Designing a small helical binder for phosphoglycerate mutase

How can a small helical protein grip a surface where lysine and arginine side chains lie among hydrophobic patches and exposed backbone? Charges need partners, and polar groups that give up water need hydrogen bonds in return. This site, on 2,3-bisphosphoglycerate-dependent phosphoglycerate mutase from Pleomorphomonadaceae, poses both problems.

Target sequence: MLDRLVPGEVSKAIRSAVALPMVFIRHGETDWNAALRLQGQTDIPLNDKGRGQARRNGQTLKTHLEDRGIAPSAFRFFASPMARARETMQIVAGELGIDPAAISYDDRLKEITFGTWEGFSMAEIETTRPQEFEPRRADPFNHRPPGGESYADLMARTAHWLAAIDGPAVIVSHGAVSRVFRAILQRIPVEELMELSVPQKRFFAWDGQEGRWI

Starting binder, with 94 residues and three helices: MIEKIYEEKKKELKETLKRYMDFLETAYKYDIPVPISELREIYDAFMDDLEDAREYAKKTENAEKKLKKLEKYKKIFEEIYKKVKKRSEEYYKQ

Nothing here is measured in a laboratory: every structure and outcome is a computed prediction. Each variant makes substitutions in the current lead, the best binder so far, and is compared with it.

Is predicted binding better after changing Glu41 to Phe in helix 2, or not?

Result: Not; it is far worse. Glu41 forms a salt bridge with the target's Arg26. Phenylalanine instead rests against target Asn33 and Leu36, and the binder's Asp48 loses contact with target Pro199 and Gln200. The ring probably cannot repay the lost charge pair.

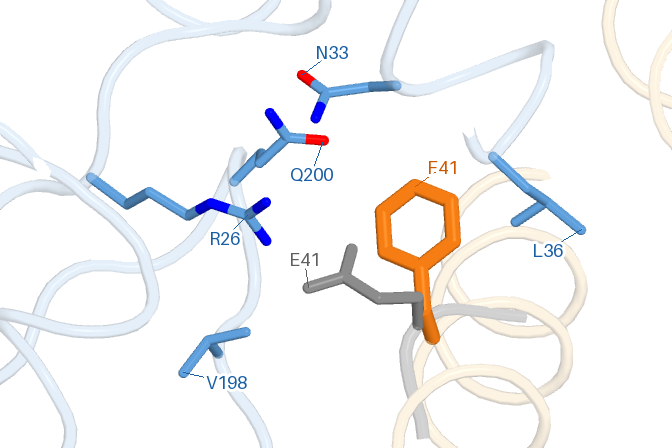
Glu41 to Phe near target Arg26, Asn33 and Leu36, with the old side chain gray, the new one orange and target residues blue. Dashes in these pictures mark polar contacts in a single prediction; the discussion ignores those that don't recur across predictions.

Are Arg19 to Met in helix 1 and Tyr91 to Glu in helix 3 harmful or helpful to the modelled complex?

Result: Harmful. Met19 keeps arginine's contact with target Ala34. Glu91, replacing a tyrosine that only grazes the target, pairs with its Arg137 but sits near its like-charged Glu126. The binder's Tyr20 and Asp48 also lose hydrogen bonds to the target backbone. Either substitution could be responsible.

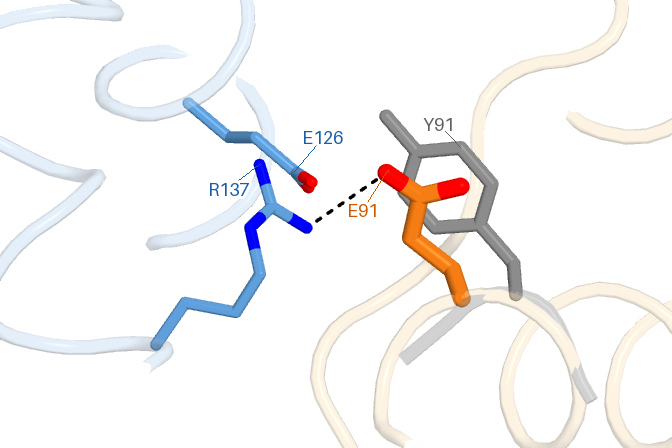
Tyr91 to Glu, with target Glu126 and Arg137.

Would Ser37 to Tyr and Arg40 to Asn, both in helix 2, change predicted binding?

Result: No, essentially not. Where serine hardly reaches the target, Tyr37 lies against its Leu38, Met122 and Arg179. Asn40 keeps arginine's hydrogen bond to the target's Glu195 backbone but gives up packing against Leu196 and Ser197. Gains and losses may cancel.

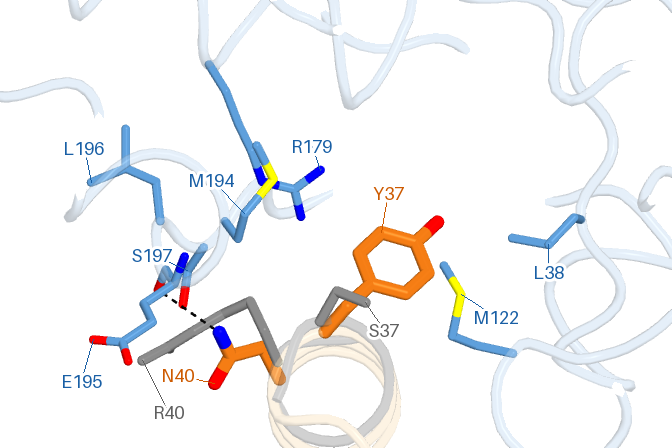
Ser37 to Tyr and Arg40 to Asn, with target residues including Met122, Arg179 and Glu195.

Is modelled binding worse or better with Ile42 to Val and Glu55 to Met in helix 2?

Result: Neither; it is about unchanged. The smaller valine still touches target Leu36. Met55 gives up the salt bridge to target Arg56, while the binder's Asp48 gains one with target Arg202. The bridge from position 55 seems dispensable here.

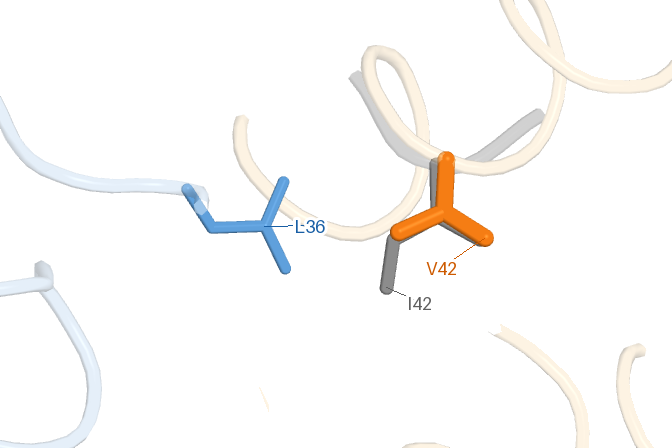
Ile42 to Val, with target Leu36.

Would the Arg40 to Met variant, altered in helix 2, be expected to bind better or worse than the current lead?

Result: Better, and it becomes the current lead. Arginine hydrogen-bonds to the target's Glu195 backbone and lies along Leu196 and Ser197, whereas methionine nestles against Glu195 and Ser197. The binder's Glu89 no longer sits close to the like-charged Glu195, and its Asp48 pairs with target Arg202. A flexible, uncharged side chain may fit this loop edge more comfortably.

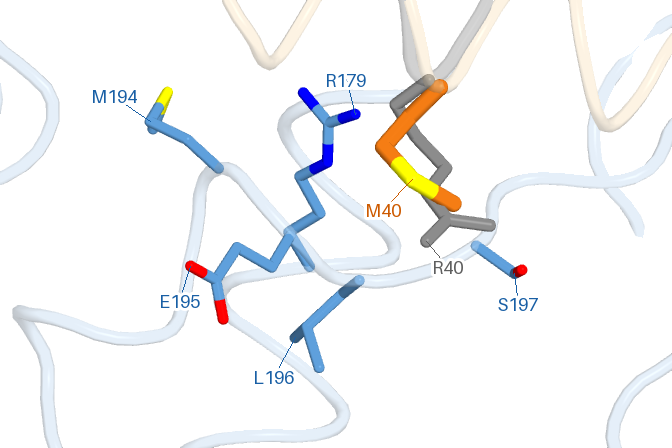
Arg40 to Met, with target Glu195, Leu196 and Ser197.

Is predicted binding better after changing Ile2 to Leu in helix 1 and Met40 to Arg in helix 2?

Result: No, it is worse. Position 2 has no lasting target contact with either residue. Arg40 regains its former contacts, binder Glu89 again approaches target Glu195, and binder Glu12 loses its salt bridge to target Lys201. Together with the preceding variant, this points to the return of arginine.

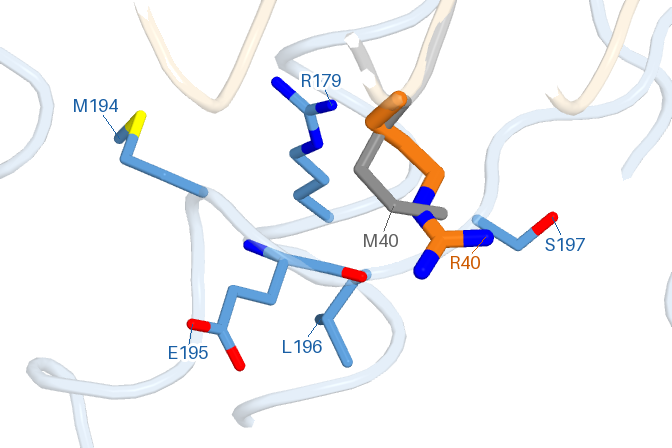
Met40 to Arg, with target Glu195, Leu196 and Ser197.

Are Arg19 to Phe and Tyr20 to Arg, neighbours in helix 1, predicted to harm or help?

Result: They harm. Phe19 only brushes target Ala34, against which arginine packs. Arg20 preserves tyrosine's hydrogen bond to the Ala34 backbone and its contact with target Leu36, but binder Asp48 loses its bridge to target Arg202. Looser packing may contribute, though the two effects cannot be separated.

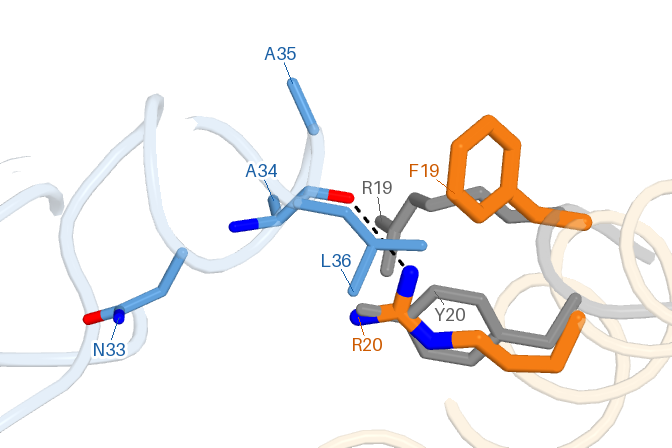
Arg19 to Phe and Tyr20 to Arg, with target Ala34, Ala35 and Leu36.

Would Glu12 to Ala in helix 1 and Glu55 to Asn in helix 2 alter the expected strength of binding?

Result: Yes, it is far weaker. The glutamates' salt bridges to target Lys201 and Arg56, respectively, vanish, and neither replacement holds a contact. Binder Thr16 also loses its hydrogen bond to target Lys49. Since methionine is tolerated at position 55, losing Glu12 is the likelier cause, although it is not tested alone.

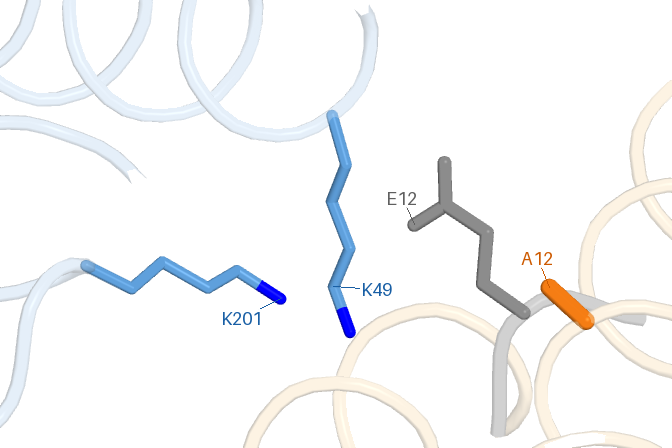
Glu12 to Ala, with target Lys49 and Lys201.

Is modelled binding worse or better with Glu12 to Arg in helix 1 and Ile42 to Val in helix 2?

Result: Worse. Arg12 cannot pair with target Lys201 and only skims target Lys49, which again loses its bond to binder Thr16. Val42 keeps the contact with target Leu36, as it does in the earlier neutral variant. These lysines therefore seem to favor an acid at position 12.

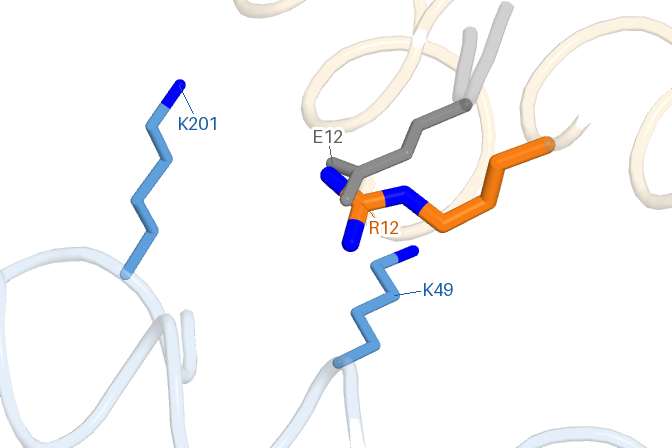
Glu12 to Arg, with target Lys49 and Lys201.

Would a variant with Asp44 to Phe and Asp48 to Gln in helix 2 be predicted to bind better or worse?

Result: Far worse than the current lead. Asp44 hydrogen-bonds to target Ser197 and the Val198 backbone, while phenylalanine merely leans on Ser197. Gln48 retains the hydrogen bonds to the target's Gln200 and Lys201 backbone but loses the salt bridge to Arg202. Both substitutions remove a carboxylate from this loop, and both may cost something.

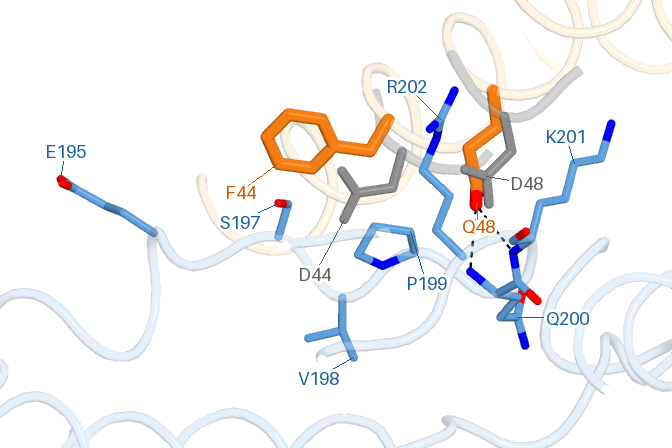
Asp44 to Phe and Asp48 to Gln, with the target segment from Ser197 to Arg202.

Is predicted binding better after changing Tyr28 to Arg in helix 1 and Pro35 to Asn in the following loop?

Result: Better, yes, and both substitutions join the current lead. Position 28 makes no stable target contact before or after. Asn35 keeps proline's contact with target Met122 but not Ala123. Farther away, binder Tyr91 engages target Arg137 and binder Lys93 pairs with target Glu195. The local contacts do not explain the gain, which may reflect a shift in how the binder sits.

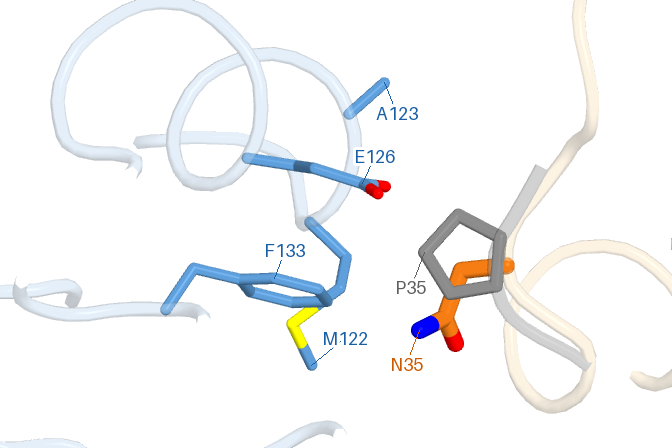
Pro35 to Asn, with target Met122 and Ala123.

Is Lys4 to Glu, early in helix 1, harmful or helpful to the modelled complex?

Result: Neither; it is roughly neutral. Neither side chain engages the target, so the charge reversal probably lies too far from the site to matter.

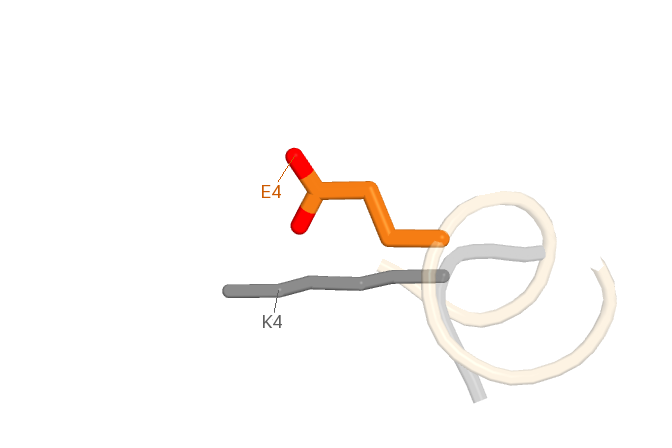
Lys4 to Glu, with no target residue near enough to be drawn.

Would Ser37 to Glu and Asp44 to Asn in helix 2 make any difference to predicted binding?

Result: Yes, they weaken it. Glu37 adds a salt bridge to target Arg136 that serine cannot make. Asn44 still touches target Ser197 but loses aspartate's hydrogen bonds to it and to the Val198 backbone. Bridges from binder Glu12 and Lys93 disappear too. Despite its similar shape, the amide seems a poor stand-in for the carboxylate, though Glu37 may share the blame.

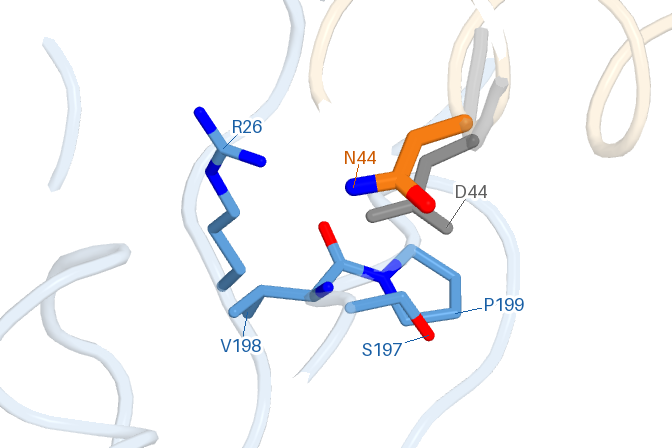
Asp44 to Asn, with target Ser197, Val198 and Pro199.

Is modelled binding worse or better with Asp52 to Glu and Glu55 to Asp in helix 2?

Result: Better, and this variant becomes the current lead. Asp52 pairs only with target Lys201, whereas Glu52 packs against and pairs with both Lys201 and Arg56. The shortened Asp55 keeps its bridge to Arg56. Glutamate's extra reach at position 52 is a plausible explanation, although the substitutions come together.

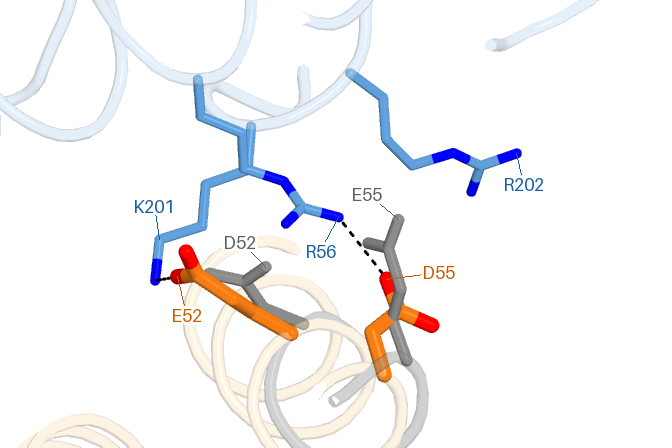
Asp52 to Glu and Glu55 to Asp, with target Arg56, Lys201 and Arg202.

Would a variant with Asp22 to Glu and Lys29 to Arg in helix 1 be expected to bind better or worse?

Result: Neither; about the same. Both substitutions preserve charge at positions without persistent target contacts. Binder Lys93 loses its bridge to target Glu195, at no evident cost.

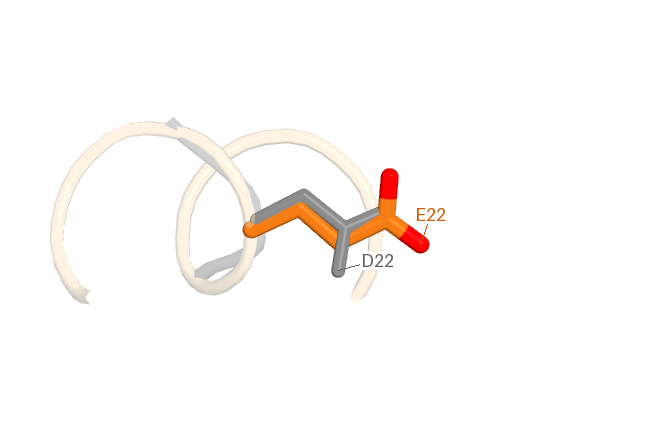
Asp22 to Glu, with no target residue close enough to show.

Is predicted binding better after changing Gln94 to Arg at the binder's C-terminus?

Result: Not better; essentially unchanged. Gln94 has no firm contact in the current lead. Arginine brings a like charge near target Arg137, and binder Tyr91 loses a hydrogen bond to that residue. This end of the interface appears forgiving.

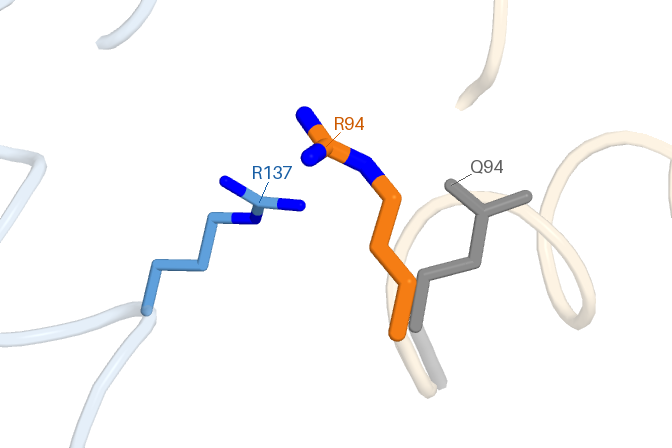
Gln94 to Arg, with target Arg137.

Are Met21 to Lys in helix 1 and Asp44 to Asn in helix 2 harmful or helpful to the modelled complex?

Result: Very harmful. Asn44 loses aspartate's hydrogen bonds and scarcely meets target Ser197 and Val198, while binder Asp48 loses contact with target Pro199 and its bond to the Lys201 backbone. Position 21 stays off the target, though lysine might disturb the binder's own fold. Every variant replacing Asp44 fares worse, which suggests an anchoring role, although each carries a second substitution.

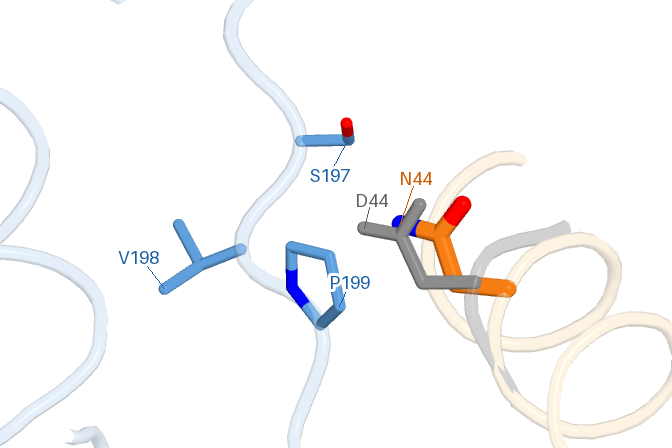
Asp44 to Asn, beside target Ser197, Val198 and Pro199.

The best design overall carries Tyr28 to Arg, Pro35 to Asn, Arg40 to Met, Asp52 to Glu and Glu55 to Asp. It is predicted to bind far better than the starting binder, with a confidently modelled interface.

Final sequence: MIEKIYEEKKKELKETLKRYMDFLETARKYDIPVNISELMEIYDAFMDDLEEARDYAKKTENAEKKLKKLEKYKKIFEEIYKKVKKRSEEYYKQ

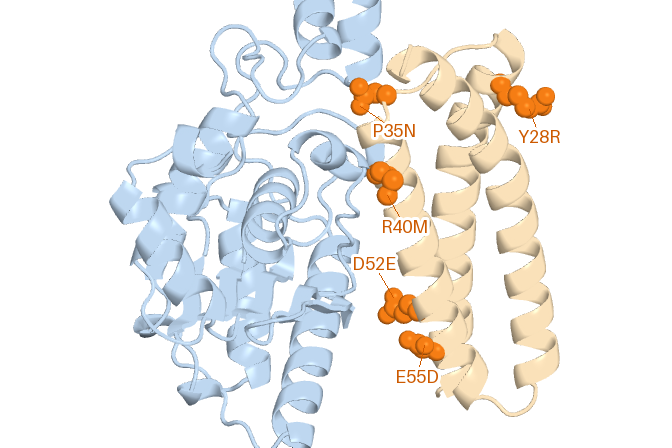
The final complex, with the target pale blue, the binder pale orange and side chains that differ from the start as orange spheres.

The predictions favor an acidic face on helix 2: Glu41 for the target's Arg26, Asp44 for its Ser197 and Val198 backbone, Asp48 for its Gln200 and Lys201 backbone, and Glu52 spanning its Arg56 and Lys201. Binder Glu12 also pairs with Lys201, and binder Asp49, never varied, pairs with target Lys49 and Lys201.

Around these charges, the models favor methionine over arginine at binder position 40 and accept isoleucine or valine at 42. They support keeping the binder's Arg19 and Tyr20 against target Ala34 and Leu36, and its Tyr91 beside target Arg137, though these are only changed in pairs. Binder positions 4, 22, 29, 55 and 94 look more tolerant. The changes to avoid, by these predictions, are an aromatic ring at 41 or 44, an amide at 44, and removing or reversing the negative charge at 12.